# Designing a minibinder against PilT

This site on the twitching motility protein PilT from Salinigranum poses a mixed chemical problem. Its helices display small nonpolar side chains and a tyrosine beside polar groups and several arginines. A binder has to cover this surface while compensating any polar groups that it takes out of water.

Target sequence: MTADSESRASYDRLYLDATVLANLAVADLVGVVPETVDNPRTSYAVRAELDAGVVAGFEPLTRALAGLSDPLDESSTGDITVAGSLVRQRKPEFLDRLSRSEASVLYQAWAAGVPLATDDRDVRAVAATYGVPTTGSVGLVARAVERGVLSVEAADGALATWRDAGVSVPVDSVRELTTDDTD

Starting binder, 67 residues: MTWVQIEFLVLQRKVIQLLNSPEANDPETQSLIKAIIEDLEEIYEERPGQLSKESIEAFYRLLEEVQ

Predicted complex (target, then binder):
Amino acid sequence: MTADSESRASYDRLYLDATVLANLAVADLVGVVPETVDNPRTSYAVRAELDAGVVAGFEPLTRALAGLSDPLDESSTGDITVAGSLVRQRKPEFLDRLSRSEASVLYQAWAAGVPLATDDRDVRAVAATYGVPTTGSVGLVARAVERGVLSVEAADGALATWRDAGVSVPVDSVRELTTDDTD
Amino acid sequence: MTWVQIEFLVLQRKVIQLLNSPEANDPETQSLIKAIIEDLEEIYEERPGQLSKESIEAFYRLLEEVQ
């Protein structure tokens, strides 16, 4: 399947939740984000959640956060600063299954009509119910390989790292997900 | 400043902005103010050790203004 044969182009806009950002950090691949997403975004609540990891000594999350679009740009569309509060007001049912940080980033993706990168099964299930396309850490590294910014060997190393950490990885090699993987 | 601290302050500033807006008395605006207060309360309850004393004191003053 090559649903995105134009996938060598980066995502224009993509919301990312804490699961994907943490998984990329574990694999030391946070740099994939600016190479595969022109305008990577997340919610304030997700940023706050990741700060706990930085405080606990997981320094790569600082670099992941620094690579995201600036949430303080007042010219951005929507009410990014209050996305968690808009969930309570307009989509309170998200909070039945999801934490505040999960619900806030899903709400932003839904309201903007933009896909969400998440590795969490509950987030993916709610996203599917509301028609929000999702990708994940595996999808992002596969796209990085297609763009020529990550080798198959480095991507497969990340898949192995995630497998060892208990992340569901549905393929043995990123080659199974790419359409132009020679050279 | 950490992102927990940033979110806590930004949400408080948003409440002040909404209270001072021409739309302050609209039911939709009041509903949003209430939702923001609930988020502030949740942040305070979950991560109080990551918040400065100044921001917590400002939050208490904000609660008095909102009644």

All structures here are computer models, and the binding effects are predicted from them rather than measured. Each variant is compared with the parent sequence, meaning the best design up to that point.

## V10F

In the V10F variant, predicted recognition of the target is about the same. Val10, in the binder's first helix, rests against target Tyr44 and Thr81. The larger phenylalanine cannot be placed reliably, so how its ring fits is unknown. The parent sequence keeps valine.

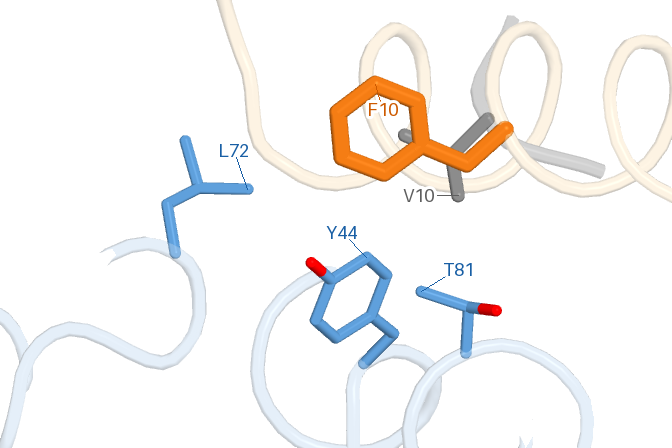
V10F near target Tyr44, Leu72 and Thr81, with the old side chain gray, the new one orange and target residues blue. In every panel, a dashed line is a polar contact in that particular model; the text goes by what most predictions agree on, which may be fewer bonds.

## V4I

Once V4I is introduced, the modelled interaction persists essentially unaltered. Valine and isoleucine at this first-helix position both lie against target Ala48. The extra carbon finds no new partner, and the substitution is not kept.

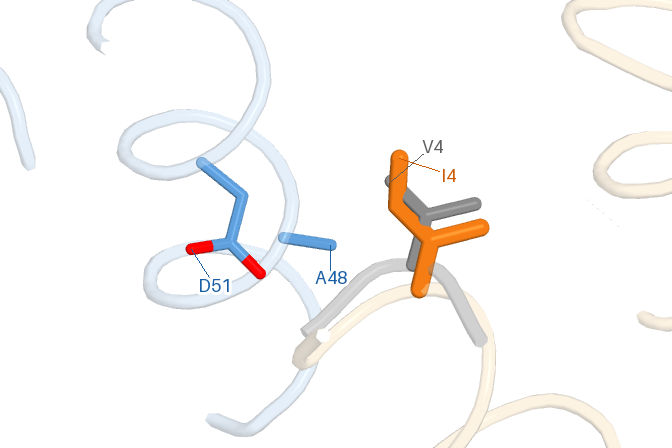
V4I beside target Ala48 and Asp51.

## E42G

The E42G variant, modelled with the target, is seemingly a weaker binder. Glu42, in the binder's second helix, forms a salt bridge with target Arg88 and leans on Arg100. The variant's pose is uncertain, but glycine cannot supply that charge pair and may also loosen the helix.

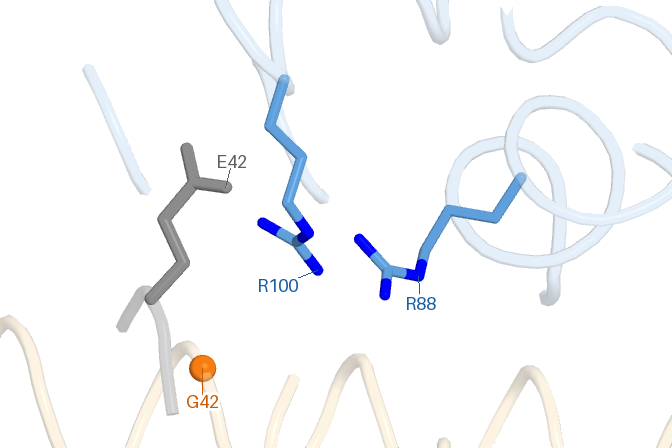
E42G with target Arg88 and Arg100.

## E7S

In the E7S variant, recognition is predicted to be poorer. Binder Glu7 lies against target Tyr44 and Ala45 and pairs with Arg100. No dependable geometry emerges for serine, which is uncharged and probably too short to span these partners from the first helix.

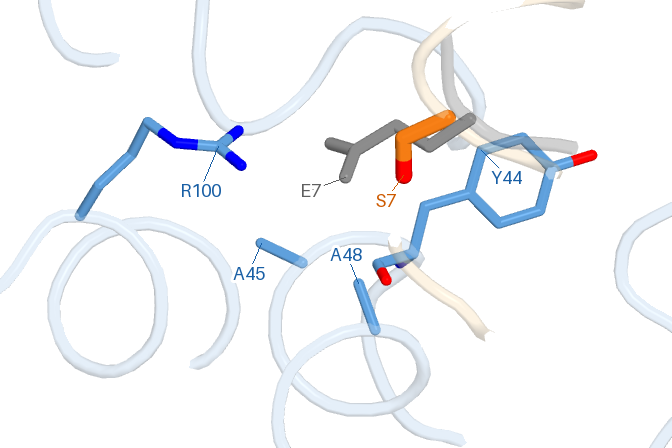
E7S laid onto the parent's pose, with target Tyr44, Ala45, Ala48 and Arg100.

## L32Q

Once L32Q is introduced, the computed interaction weakens. Leu32, on the binder's second helix, covers target Ser85 and Gln89. Glutamine's placement is unresolved, but its amide may cost more to remove from water than leucine's hydrocarbon, even beside polar partners.

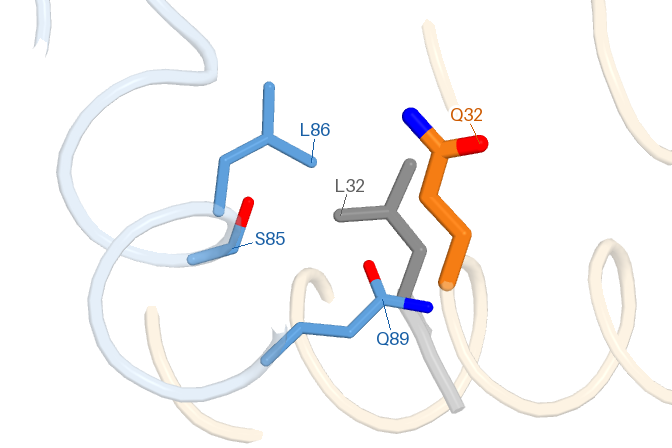
L32Q near target Ser85, Leu86 and Gln89.

## K14L

Modelled in the complex, K14L appears to bind more weakly. Lys14 of the binder's first helix contacts target Val82, plausibly through its long hydrocarbon stem. Branched leucine may lack the reach, although its position is too uncertain to tell.

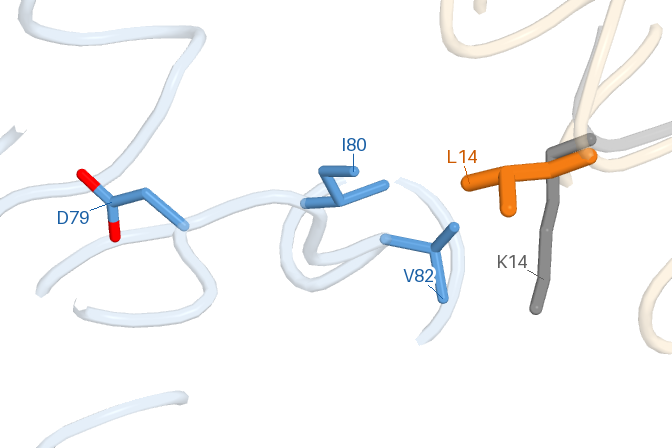
K14L with target Asp79, Ile80 and Val82.

## W3K

In the W3K variant, predicted recognition is poorer. Trp3, early in the binder's first helix, touches target Arg47, Asp51, Leu65 and Pro71, and its backbone hydrogen-bonds to Asp51. Lysine has no well-defined placement. It likely fails to replace the broad ring and may be repelled by target Arg47.

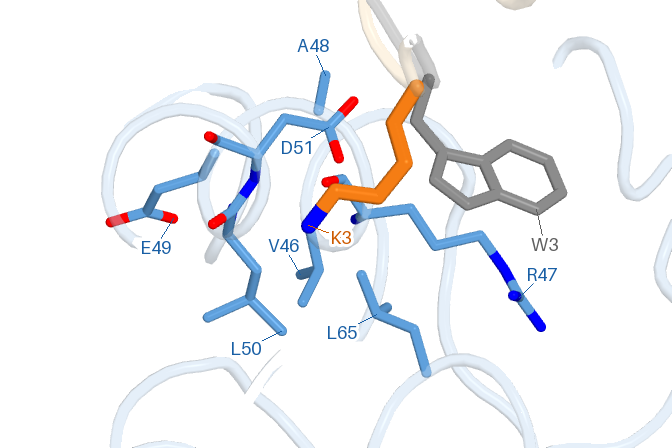
W3K laid onto the parent's pose, with target residues including Arg47, Asp51 and Leu65.

## S31M

With S31M in place, the interaction is expected to weaken. Ser31, in the binder's second helix, only grazes target Gln89, and methionine cannot be positioned with confidence. These contacts do not explain the loss.

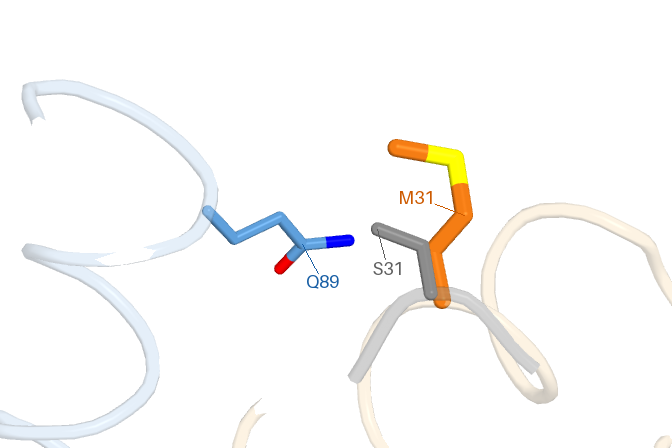
S31M beside target Gln89.

## V4T

The V4T variant, modelled with the target, is seemingly a far stronger binder. Binder Val4 sits against target Ala48, whereas threonine only brushes it, and binder Trp3 now settles onto that alanine. Exchanging a methyl group for a hydroxyl may suit a partly exposed position while letting the neighbouring ring move closer. V4T is carried forward in the parent sequence.

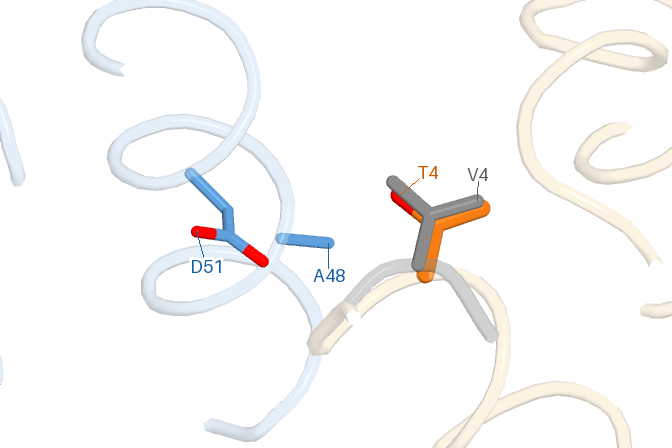
V4T with target Ala48 and Asp51.

## S31T

In the S31T variant, computed recognition is poorer. In the current parent sequence, binder Ser31 both touches target Gln89 and hydrogen-bonds to it. Threonine keeps the contact but loses the bond, perhaps because its methyl group turns the hydroxyl away. A preference for a small polar side chain would also fit S31M.

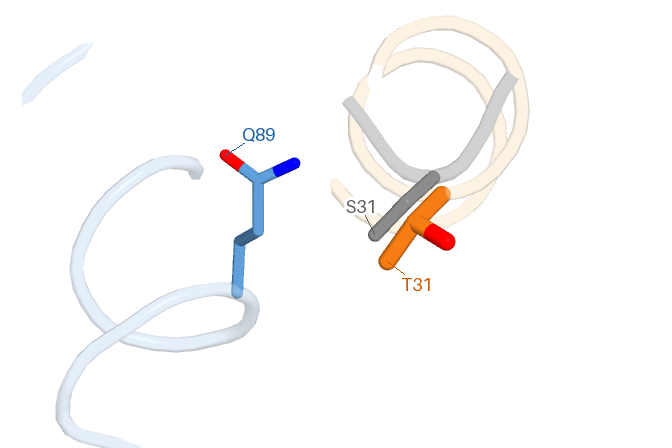
S31T beside target Gln89.

## T4M

Once T4M is introduced, the predicted interaction weakens sharply. Binder Thr4 skims target Ala48, and methionine makes only glancing contact with Ala48 and Asp51. Elsewhere, binder Glu42 loses its packing against target Arg100. The long side chain may shift the binder's seating. Of the residues tried here, the compact polar one fares best.

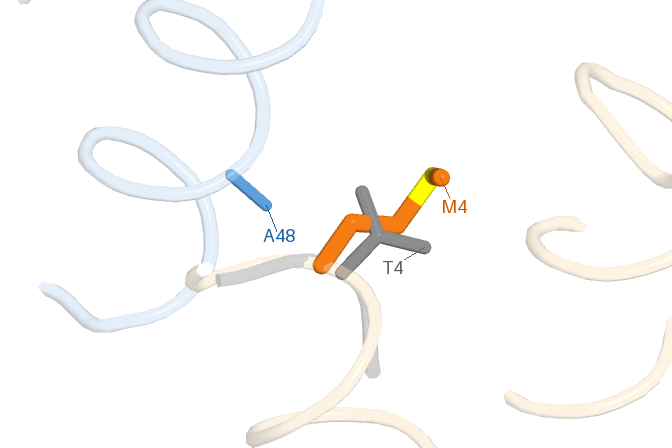
T4M next to target Ala48.

## R47G

Modelled in the complex, R47G appears to be a much weaker binder. The binder's own Arg47, in a loop, rests on target Ala52, while glycine makes no lasting contact. Lost packing and a more flexible loop could both contribute.

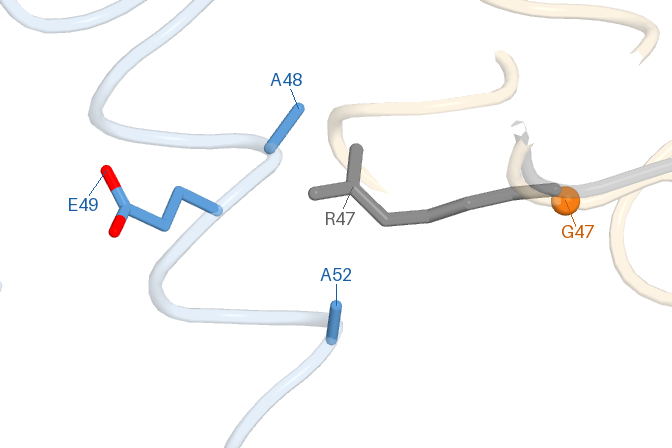
Binder substitution R47G near target Ala48, Glu49 and Ala52.

## L32T

In the L32T variant, recognition is predicted to decline. Threonine gains a hydrogen bond to target Gln89 but gives up leucine's packing against Ser85 and Gln89. Together with L32Q, this suggests that nonpolar coverage is worth more here than a polar bond that must compete with water.

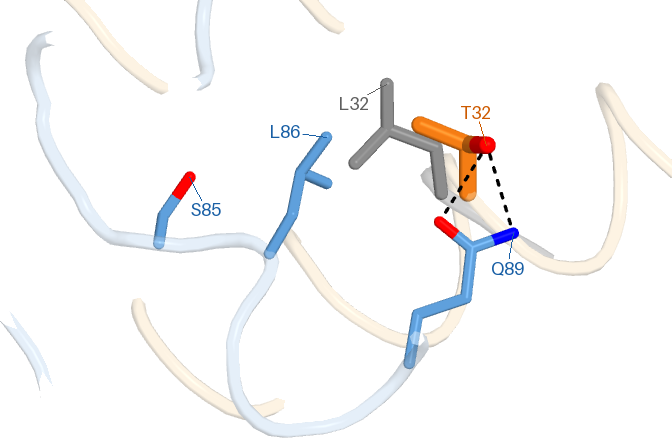
L32T with target Ser85, Leu86 and Gln89.

## W3I

Once W3I is introduced, the modelled interaction weakens greatly. Binder Trp3 by now spans target Tyr44, Arg47, Ala48, Asp51, Leu65 and Pro71. Isoleucine yields no trustworthy pose. Since both it and lysine fall short, the ring's size and flatness probably matter beyond simple hydrophobicity.

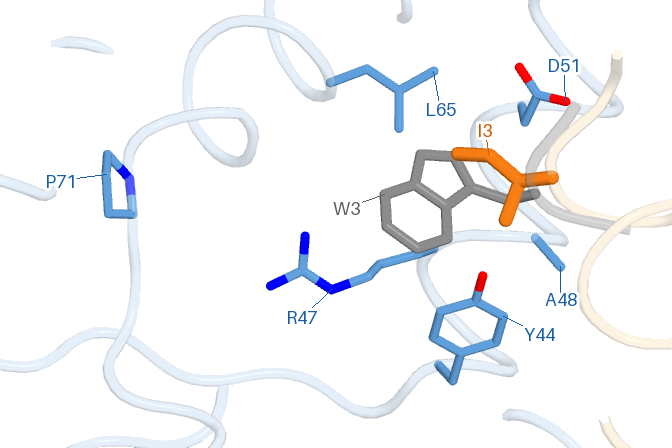
W3I among target Tyr44, Arg47, Ala48, Asp51, Leu65 and Pro71.

## E42K

The E42K variant, modelled with the target, seems to bind far more weakly. Binder Glu42 pairs with target Arg88 and lies against Arg100. Lysine's arrangement is uncertain, but its positive charge would likely repel both. As with E42G, the result points to a need for an acid.

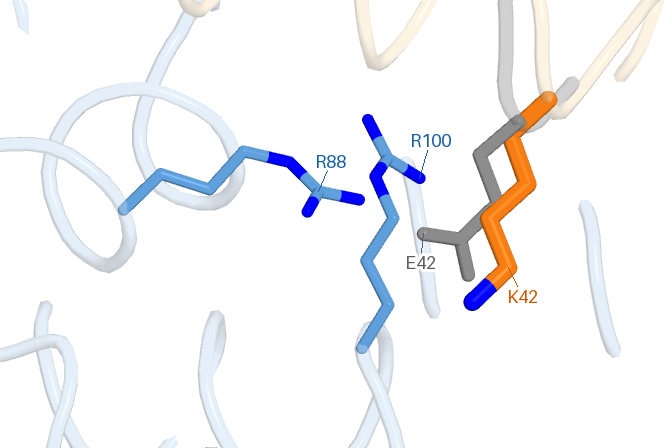
E42K near target Arg88 and Arg100.

## V10L

In the V10L variant, predicted recognition is better. Leucine meets the same target residues as valine, Tyr44 and Thr81, so no new partner explains the gain. It may fit them more closely, and it generally favors a helix more than valine does. Bulk alone seems insufficient, given the neutral result for phenylalanine. V10L joins V4T in the parent sequence.

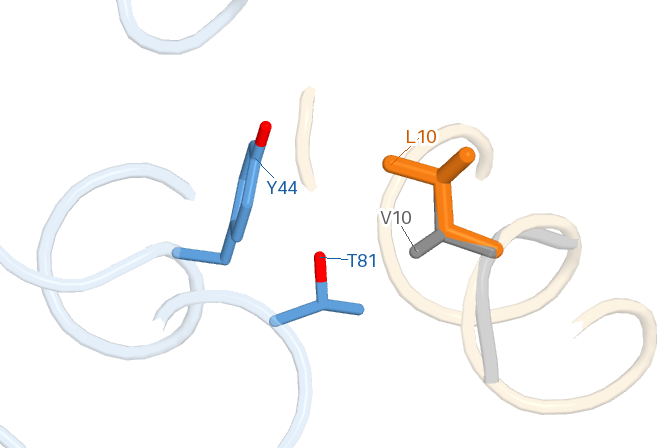
V10L with target Tyr44 and Thr81.

## K14A

With K14A in place, the computed interaction weakens sharply. Alanine scarcely reaches target Val82, which lysine lies against, and binder Leu10 loses its contact with target Thr81. Read alongside K14L, this suggests that a long side chain helps seat this stretch of helix, though lysine's charge may also matter.

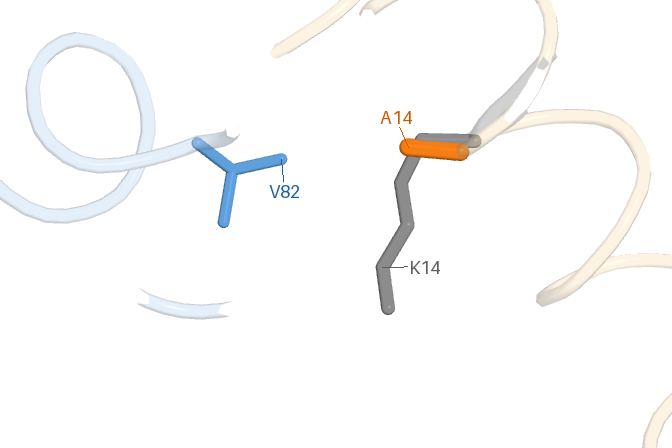
K14A beside target Val82.

## I43Q

Modelled in the complex, I43Q is seemingly a far weaker binder. Both side chains contact target Arg100 from the second helix, but other contacts change. Binder Leu32 gains target Leu86, while binder Trp3, Glu7 and Ala35 lose their packing against target Ala48, Ala45 and Arg88, respectively. Isoleucine may therefore help hold both helices in register.

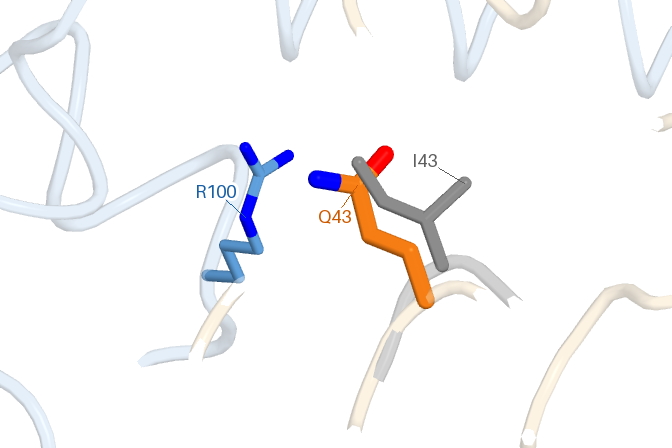
I43Q next to target Arg100.

## The V4T and V10L design

The best design overall carries V4T and V10L, and it is predicted to bind far better than the starting binder.

Final sequence: MTWTQIEFLLLQRKVIQLLNSPEANDPETQSLIKAIIEDLEEIYEERPGQLSKESIEAFYRLLEEVQ

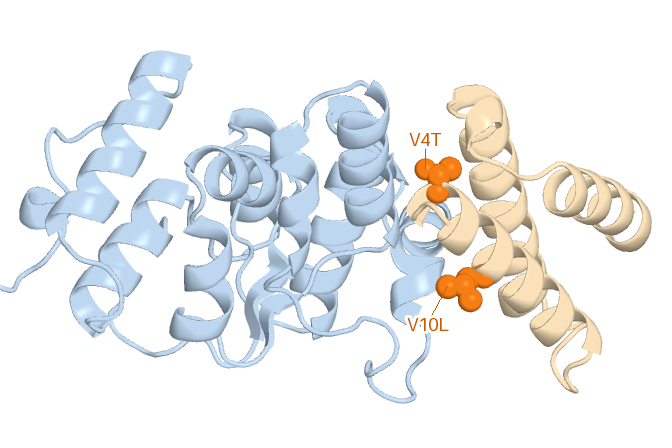
The final complex, with the target pale blue, the binder pale orange and side chains that differ from the start as orange spheres.

## What this target wants from a binder

On the binder's first helix, the predictions favor a broad aromatic ring at position 3 beside a compact, polar threonine at 4. They also favor glutamate at 7 facing target Arg100, leucine at 10 against target Tyr44 and Thr81, and a long lysine at 14 over target Val82.

On the second helix, they favor serine at 31, nonpolar side chains at 32 and 43, and an acid at 42, followed by arginine at loop position 47. Binder Glu28, Glu38 and Asp39 also form modelled salt bridges with target arginines, and binder Leu11 and Ile36 cover target Val82, although no variant tests them.

The predictions argue against removing or reversing the charge at binder positions 7 or 42 in the ways tried, shortening 3, 14 or 47, making 32 or 43 polar, enlarging 31, or placing a long side chain at 4.